Engineer: The target is a DUF2007 domain-containing protein from bacteria, and the binder is a 93-residue minibinder. The target sequence is: MENNSNFKKVATLENEIEAGLLDSILNDRNIPHAICSYNDLVYDGIYQMVKGWGYVSSTDFYSQEIVDILNDIRKSSNDD
The starting binder sequence is: HRRLSAEELERRYERIYRRIRKAYKPFRKEYRKLNREAEEALEAVEGEDPRTRRKVERELKRKYRKLQRRYKKKLKRLLRKVRRVERRLRRLQ

Modelled complex:
């Protein structure tokens, strides 16, 4: 997926599993997005894992829908 | 496979998705606990020589890999199931 000047950071992703879940759902719904890992962008270190795995970006139009989907992924920790 | 109504597919989608969230919950909790452990361990060796710091970092990386490996296979399997149902739902629209 090419970077677009309209893409802005929407949310921080806590780990690789969460990123994979979100990426799969967004692809299935044809929602434009980009997912970047801090491990892919900077020197690999344990400090980067502690501060966050990476982020998801998209256009302003889709930002709220992406946040809602991410919250749904996270919601089961609150429902139990 | 057999043909299902949109309503049946929606119920199946929600059931699988609940299983995904339920499986993710303990992983997220363990991951956050490991983050706290890692912060403490890294802070404790901040003033030590580089060899000591690298040893702690390698141990922490092993713990993260082990945790992620334990959950990754189960979640991948569930994700494949939900993708199949979602594709069928899209075809009905």
């Amino acid at each position: 997926m090419e970077n677009n000047s309209n893409f802005k950071k929407v949310a921080t992703l806590e780990n690789e599993i969460e990123a994979g879940l979100l990426d799969s759902i967004l692809n299935d719904r044809n929602i434009p997005h980009a997912i970047c890992s801090y491990n892919d962008l900077v020197y690999d270190g344990i400090y980067q894992m502690v501060k966050g795995w990476g982020y998801v970006s998209s256009t302003d139009f889709y930002s709220q829908e992406i946040v809602d989907i991410l919250n749904d992924i996270r919601k089961s920790s609150n429902d139990d | 496979h057999r043909r299902l109504s949109a309503e049946e597919l929606e119920r199946r989608y929600e059931r699988i998705y609940r299983r995904i969230r339920k499986a993710y919950k303990p992983f997220r909790k363990e991951y956050r606990k490991l983050n706290r452990e890692a912060e403490e361990a890294l802070e404790a060796v901040e003033g030590e020589d580089p060899r000591t710091r690298r040893k702690v970092e390698r141990e922490l990386k092993r713990k993260y890999r082990k945790l992620q490996r334990r959950y990754k296979k189960k979640l991948k399997r569930l994700l494949r199931k939900v993708r199949r149902v979602e594709r069928r739902l899209r075809r009905l629209q």
Where on the target does the binder sit?

Analyst: On a surface built from several short stretches of the target. E14 to L21 and S24 to R29 form one side, I46 to V50 another, and D72 to S76 a third. It mixes greasy residues (I17, L21, I25, I46, M49, V50, I73) with acids (E14, E16, E18, D28, D72) and a few bases (R29, R74, K75). The binder covers it with two helices. Every structure and every binding outcome we discuss is computed, not measured, so whether any of these designs really binds is unknown.

Engineer: The first step is R28E/L42Y, both on helix 1. What do the old residues do?

Analyst: R28 forms a salt bridge with target E14 and lies against target R74, a like charge. L42 packs on target I46 and Y47. With both changed, predicted affinity is far lower, and the model no longer settles on a trustworthy pose, so there are no new contacts to read. R28E puts an acid where a base faced E14, so repulsion is a likely contributor, but the pair doesn't show how much L42Y matters. The starting design remains the best design so far.

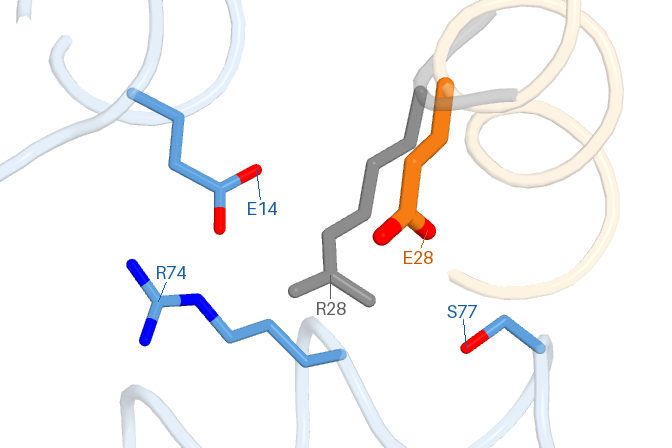
R28E in close-up, laid onto the earlier design's pose, with the old side chain gray, the new one orange and target residues E14, R74 and S77 blue. Each close-up shows one of several predicted models, with close polar atoms joined by dashes; some don't hold up in repeat predictions, and the text doesn't count them.

Engineer: Next, from the same starting design, Y24I/R90I. Y24 is on helix 1 and R90 near the end of helix 2. What is at stake?

Analyst: Y24 hydrogen-bonds to target N15 and E18 and packs on I17, E18, L21 and I73. R90 hydrogen-bonds to the backbone of target D28. Predicted affinity decreases by a large margin, again without a reliable pose. Isoleucine can't hydrogen-bond through its side chain, so both mutations remove polar contacts. Which loss weighs more is not separable here, and neither mutation is kept.

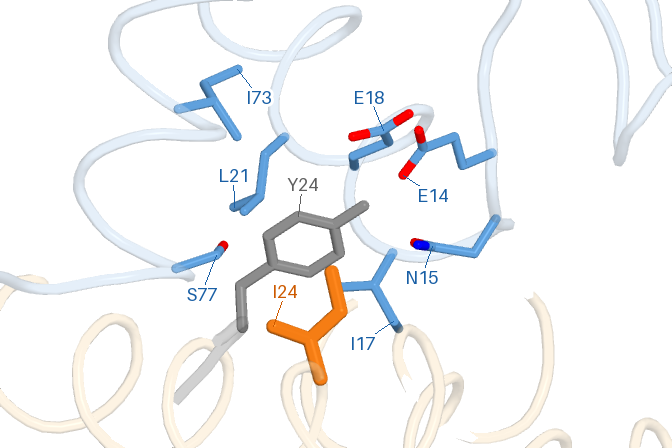
Y24I in close-up, with target residues E14, N15, I17, E18, L21, I73 and S77.

Engineer: Then a single mutation, N35D, on helix 1. N35 only grazes target M49 and V50. Does a change of charge matter at such a light contact?

Analyst: It seems to: predicted affinity is lower, though the drop is not among the large ones. D35 makes no lasting contact with the target. A likely reason is that a charged acid is poorly suited to the greasy surface of M49 and V50. N35 stays.

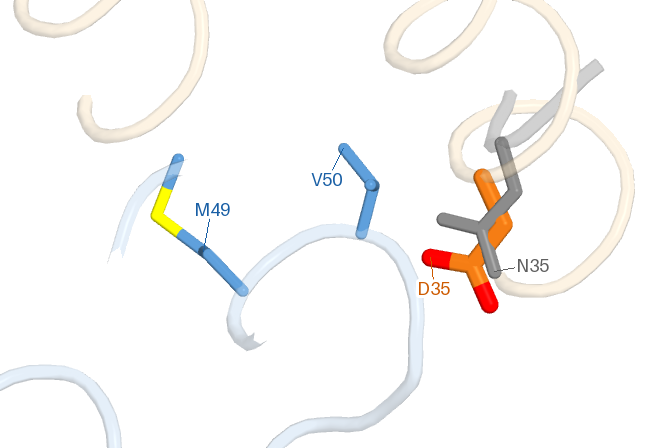
N35D in close-up, with target residues M49 and V50.

Engineer: The same position again, now N35H/E57A. E57 sits on helix 2 and packs on target I46. What do the two do together?

Analyst: Very little overall, as predicted affinity is about the same. H35 hydrogen-bonds to the backbone of target V50 and packs on it, A57 still packs on I46, and binder Y31 gains a hydrogen bond to the backbone of target E14. Those extra contacts bring no predicted benefit, and the contacts don't say why. The best design so far is unchanged.

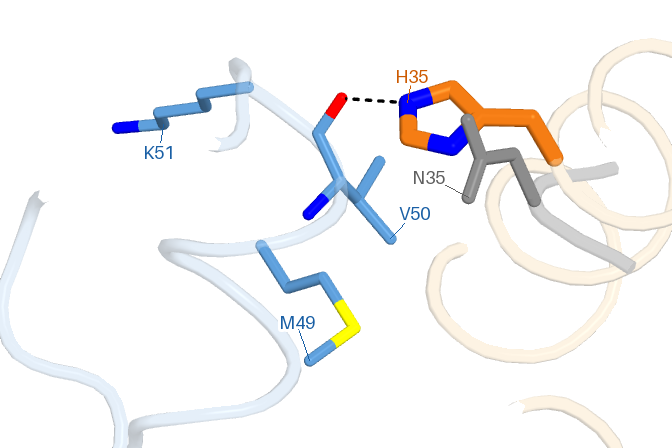
N35H in close-up, with target residues M49, V50 and K51.

Engineer: Now Y31K/K61V. Y31, on helix 1, packs on target N15. K61, on helix 2, lightly touches D44 and I46. Your reading?

Analyst: Predicted affinity falls steeply, and no dependable pose comes back. Y31K swaps a broad aromatic ring for a flexible charged chain, while K61V removes a positive charge near target D44. From this pair alone, either could be responsible. The design is not carried forward.

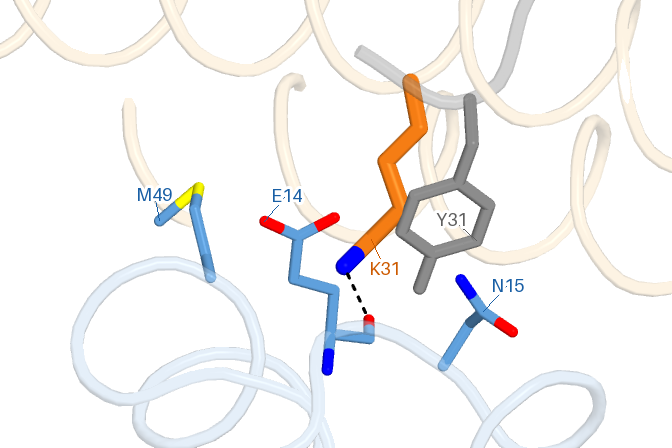
Y31K from the double mutation, in close-up, with target residues E14, N15 and M49.

Engineer: The next step tests Y31K by itself, still on the starting design. Does that settle it?

Analyst: Largely. Y31K alone also gives a far lower predicted affinity and no reliable pose, so it is enough to cause a collapse without K61V. The likely reason is the lost aromatic ring, since lysine can't offer the same flat surface to N15. What K61V does on its own remains open, and Y31 stays.

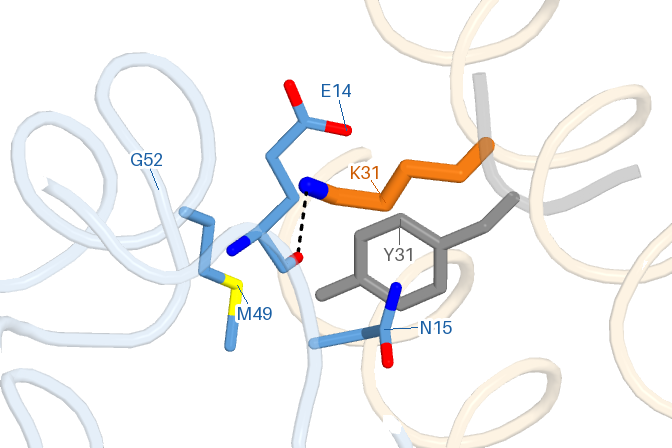
Y31K as a single mutation, in close-up, with target residues E14, N15, M49 and G52.

Engineer: Over to helix 2 with R83I. R83 hydrogen-bonds to target S24 and packs on D28. What happens when that arginine becomes isoleucine?

Analyst: Predicted affinity increases. I83 still packs on S24 and D28, though the hydrogen bond is gone. Meanwhile, binder R87 and R90 each form a salt bridge with D28. Perhaps removing one arginine leaves that acid freer to pair with the other two. R83I is kept, and the best design so far is now the start plus this mutation.

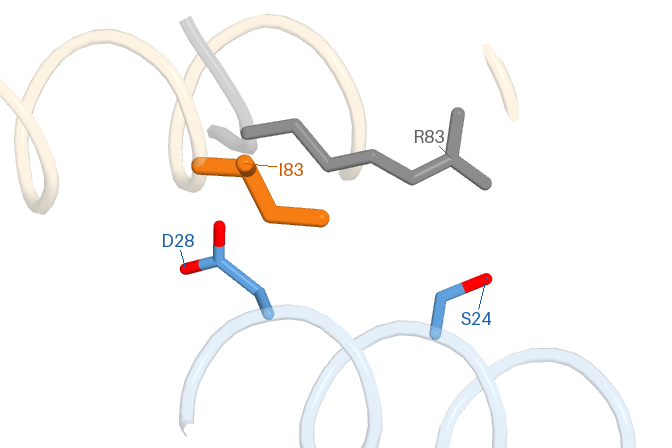
R83I in close-up, with target residues S24 and D28.

Engineer: On that new background, N35D/L42R. N35 grazes target M49, and L42 packs on target I46. How does it fare?

Analyst: Predicted affinity is much lower, and the pose is lost. N35D already lowered it alone on the earlier background. L42R adds a charge where a greasy side chain met a greasy residue, which probably hurts too, though it has not been isolated. The best design so far keeps N35 and L42.

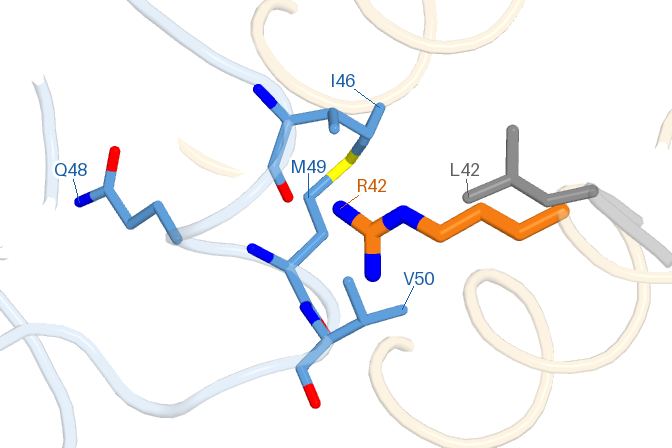
L42R in close-up, laid onto the earlier design's pose, with target residues I46, Q48, M49 and V50.

Engineer: Next is A38V/L75A, one greasy residue enlarged on helix 1 and another trimmed on helix 2. What did they touch?

Analyst: A38 packs on target M49, and L75 lightly touches I17 and L21. The result is a lower predicted affinity. V38 packs on I46 and V50 instead of M49, A75 keeps the same light touches, and binder Q68 gains a hydrogen bond to the backbone of target E16. Nothing in those contacts explains the drop, and the pair can't be split, so both originals remain.

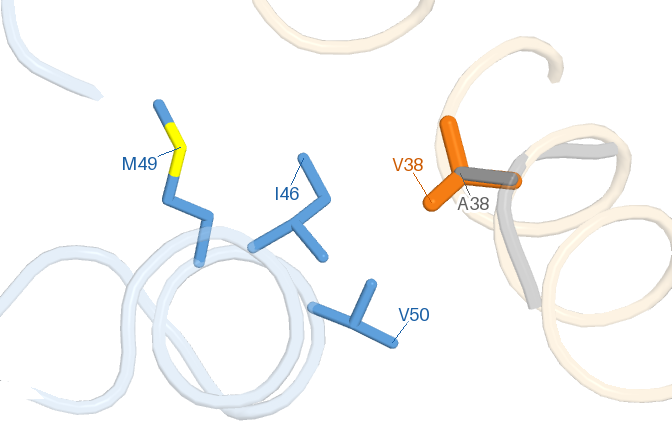
A38V in close-up, with target residues I46, M49 and V50.

Engineer: Then Y24F/R87E. Y24F removes only a hydroxyl, while R87E reverses a charge. What were the two doing?

Analyst: Y24 hydrogen-bonds to target N15 and E18 and packs on I17, E18, I73 and R74. R87 has its salt bridge with D28. Predicted affinity drops sharply, with no confident placement of the binder. Phenylalanine can't make the hydrogen bonds, and a glutamate at 87 would face D28 with the same charge. Both are plausible causes, but the step doesn't rank them. Y24 and R87 stay.

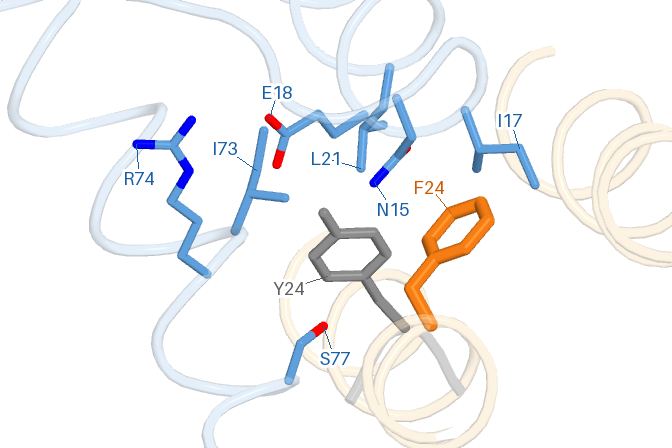
Y24F in close-up, with target residues N15, I17, E18, L21, I73, R74 and S77.

Engineer: The following step is F27Q/I83N. F27, on helix 1, packs on target N15 and I17, and I83 packs on S24 and D28. Can polar side chains stand in for both?

Analyst: Not according to the model. Predicted affinity is far lower and the pose is no longer trustworthy. Both mutations replace a greasy side chain with a polar one, and losing F27's ring beside I17 is probably costly, but the shares are unknown. I83 and F27 are retained.

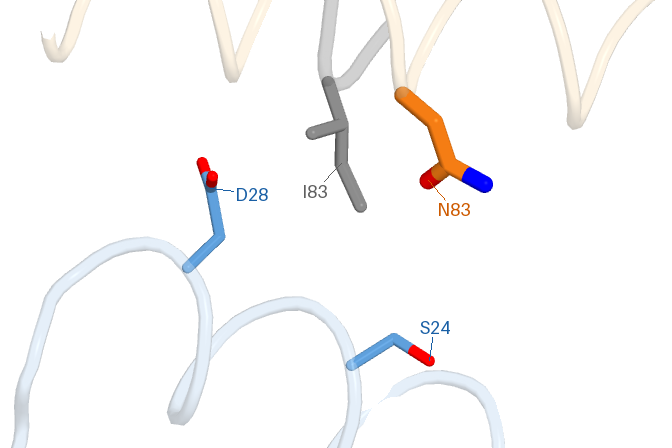
I83N in close-up, laid onto the earlier design's pose, with target residues S24 and D28.

Engineer: Back to position 31 with Y31F. This keeps the ring that lysine lacked. Is the ring enough?

Analyst: Not quite. Predicted affinity is lower, though without the collapse seen for Y31K. F31 still packs on target N15 and even adds M49. The hydroxyl seems to be worth something, yet Y31 shows no hydrogen bond to the target in this design, so the contacts don't explain its value. Tyrosine stays.

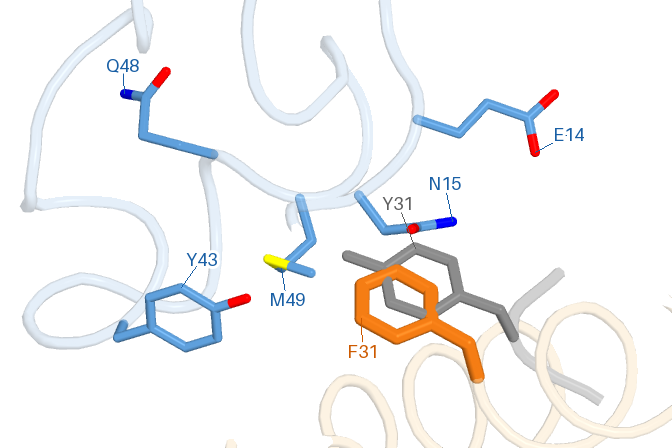
Y31F in close-up, with target residues E14, N15, Y43, Q48 and M49.

Engineer: Now Y13Q/Q68I. Y13, near the start of helix 1, hydrogen-bonds to target R29. Q68, on helix 2, lightly touches E16 and I17. One contact looks stronger than the other, so what is the net effect?

Analyst: Predicted affinity is higher. Q13 has no steady contact with the target, but I68 packs firmly on E16 and I17. Binder Y17 now hydrogen-bonds to R29, while giving up its packing on D72, and binder R21 comes near K75, a like charge. The greasy match between I68 and I17 is a likely help, though the two mutations were never separated. Both are carried forward, so the best design so far holds R83I, Y13Q and Q68I.

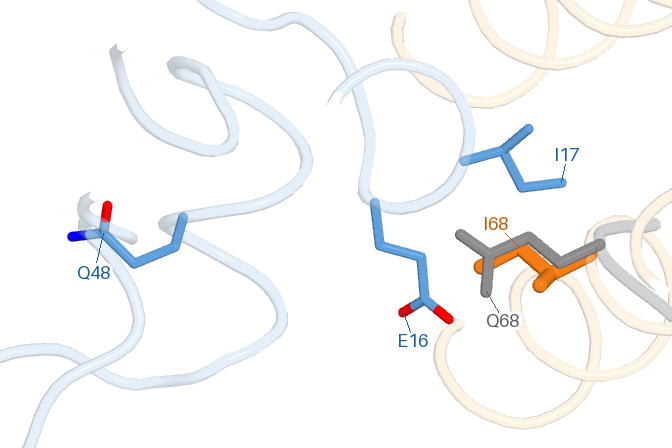
Q68I in close-up, with target residues E16, I17 and Q48.

Engineer: With that as the reference, R28M. R28 still has its salt bridge with target E14 and its place against R74. Can a long, uncharged side chain replace it?

Analyst: Only in part. Predicted affinity decreases. M28 packs on E14 but can't form a salt bridge, which is the likeliest cost. Other contacts go too: binder Y24 no longer packs on I73 or R74, and binder E39 leaves V50. R28 remains.

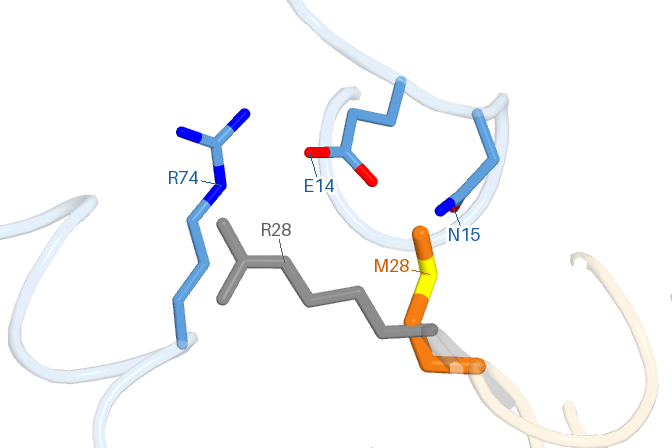
R28M in close-up, with target residues E14, N15 and R74.

Engineer: Next, R21F on helix 1. R21 packs on target D72, I73 and K75, with K75 a like charge. Does an aromatic ring suit that spot?

Analyst: The model says no, as predicted affinity is lower. F21 still packs on D72 and I73, and the clash of charges with K75 disappears. Binder I20 and Y24 gain packing on L21, and E86 on D28. Against that, L79 loses I25 and I83 loses S24. With gains and losses this mixed, the contacts give no clear reason. R21 is kept.

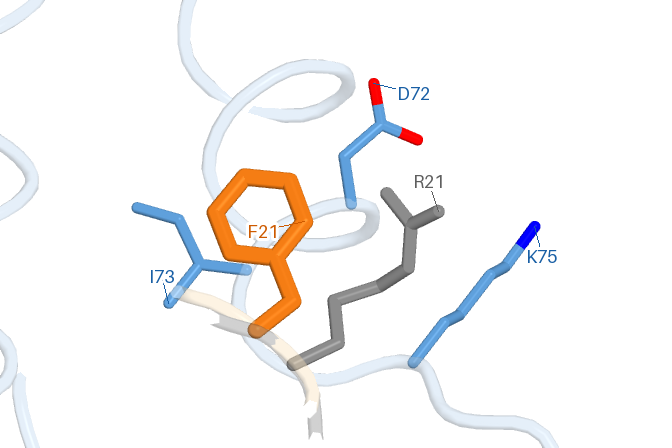
R21F in close-up, with target residues D72, I73 and K75.

Engineer: Position 24 again, this time Y24N alone. Tyrosine there hydrogen-bonds to N15 and E18 and packs on I17, E18, I73 and R74. Can asparagine cover for it?

Analyst: Predicted affinity comes out lower, so not fully. N24 makes one hydrogen bond, to the backbone of target I73, and loses the rest. Nearby, binder R28 gains a hydrogen bond to the backbone of R74 and L75 packs on I17, while R90 loses its hydrogen bond to the backbone of D28. The small side chain probably can't replace the reach and surface of the tyrosine. Y24 stays.

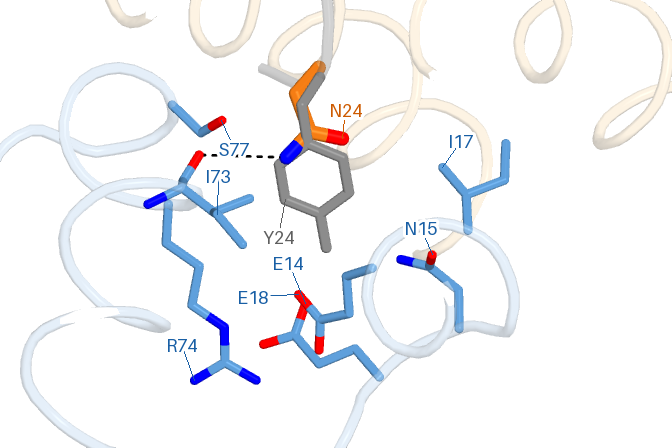
Y24N in close-up, with target residues E14, N15, I17, E18, I73, R74 and S77.

Engineer: Then I68V/L79A, two trims on helix 2. I68 packs on E16 and I17, and L79 on L21, S24 and I25. How much does the smaller size matter?

Analyst: Hardly at all in total, since predicted affinity stays level. V68 keeps both of its contacts. A79 only grazes L21, but binder L75 now packs on I17, which may compensate. Y24 also loses its packing on R74. With no gain, the best design so far stands.

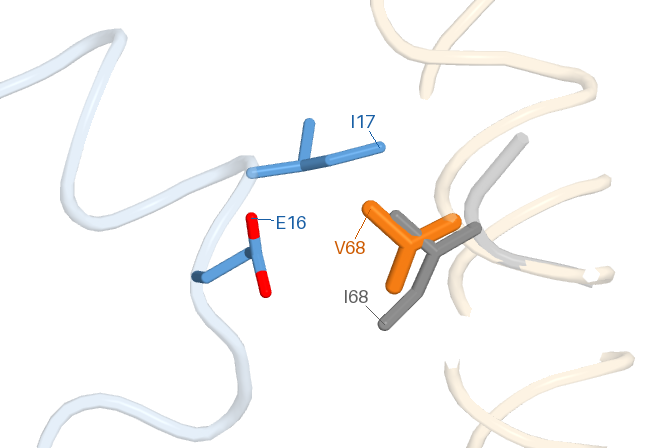
I68V in close-up, with target residues E16 and I17.

Engineer: N35V comes next. N35 again only skims target M49 and V50. Does a greasy side chain do better there?

Analyst: It makes no real difference to predicted affinity. V35 packs on M49, binder K22 packs on S77, and binder Y64 exchanges its packing on I46 for a hydrogen bond to E16. That exchange may be why the better fit at 35 doesn't pay. N35 is retained.

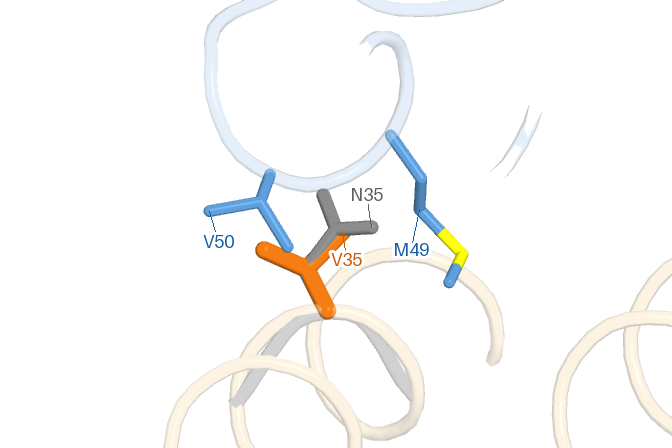
N35V in close-up, with target residues M49 and V50.

Engineer: And R28Q/E86N? R28 pairs with E14, while E86, on helix 2, has a salt bridge with target R29 but sits near D28, a like charge.

Analyst: Predicted affinity is far lower. Q28 hydrogen-bonds to E14 and N86 to D28, but both salt bridges are gone, as is Y17's hydrogen bond to R29. Neutral side chains probably can't make up for the lost charge pairs, though the pair doesn't apportion the blame. Neither mutation is kept.

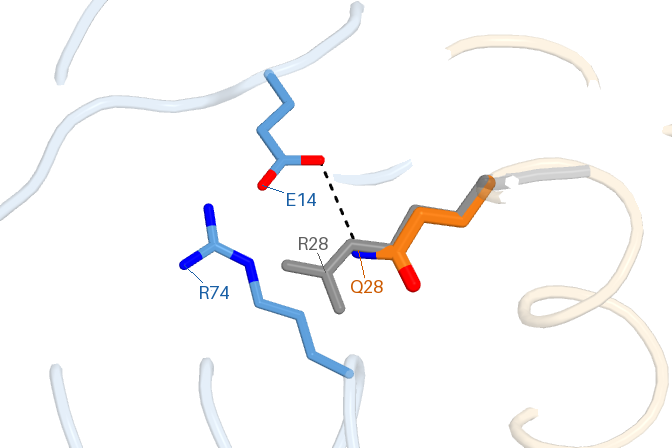
R28Q in close-up, with target residues E14 and R74.

Engineer: So where does the design end up?

Analyst: That was the last step. The best design overall is the start plus R83I, Y13Q and Q68I, and its predicted affinity is far higher than the starting design's. The final binder sequence is: HRRLSAEELERRQERIYRRIRKAYKPFRKEYRKLNREAEEALEAVEGEDPRTRRKVERELKRKYRKLIRRYKKKLKRLLRKVIRVERRLRRLQ

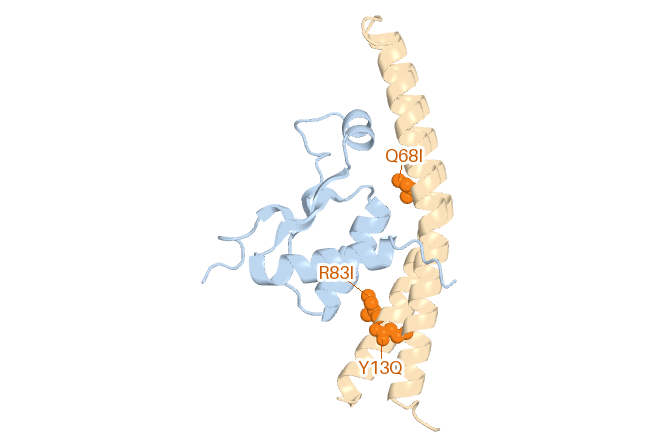
The whole final complex, with the target pale blue, the binder pale orange and the side chains that differ from the start shown as orange spheres.

Engineer: What does this target want from a binder?

Analyst: The predictions favor matching each patch in kind. Around target E14 and N15, they favor a positive charge at 28 and tyrosine at 31. Methionine at 28 costs affinity, as do glutamine and glutamate in pairs, and at 31 phenylalanine falls short while lysine fails badly. At 24, they favor tyrosine, which both hydrogen-bonds to N15 and E18 and packs on its neighbors. Asparagine is worse there, and isoleucine and phenylalanine appear only in failed pairs.

Engineer: And the greasy parts?

Analyst: I17 appears to suit a greasy residue at 68, where isoleucine arrives with a gain shared with Y13Q, and valine holds level alongside L79A. F27 also covers I17, and L42 covers I46. Their polar or charged replacements were tried only in pairs, so keeping them is sensible rather than proven. Position 35 is forgiving: valine, or histidine with E57A, changes little, but aspartate hurts.

Engineer: What about the acid at D28?

Analyst: The model favors isoleucine at 83, with arginines at 87 and 90 pairing with D28. E86 fits because it pairs with R29. The main thing to avoid is placing acids beside the target's acids or against its greasy patches. The other caution is not to judge a mutation by contact gains alone, since several steps add contacts without raising predicted affinity.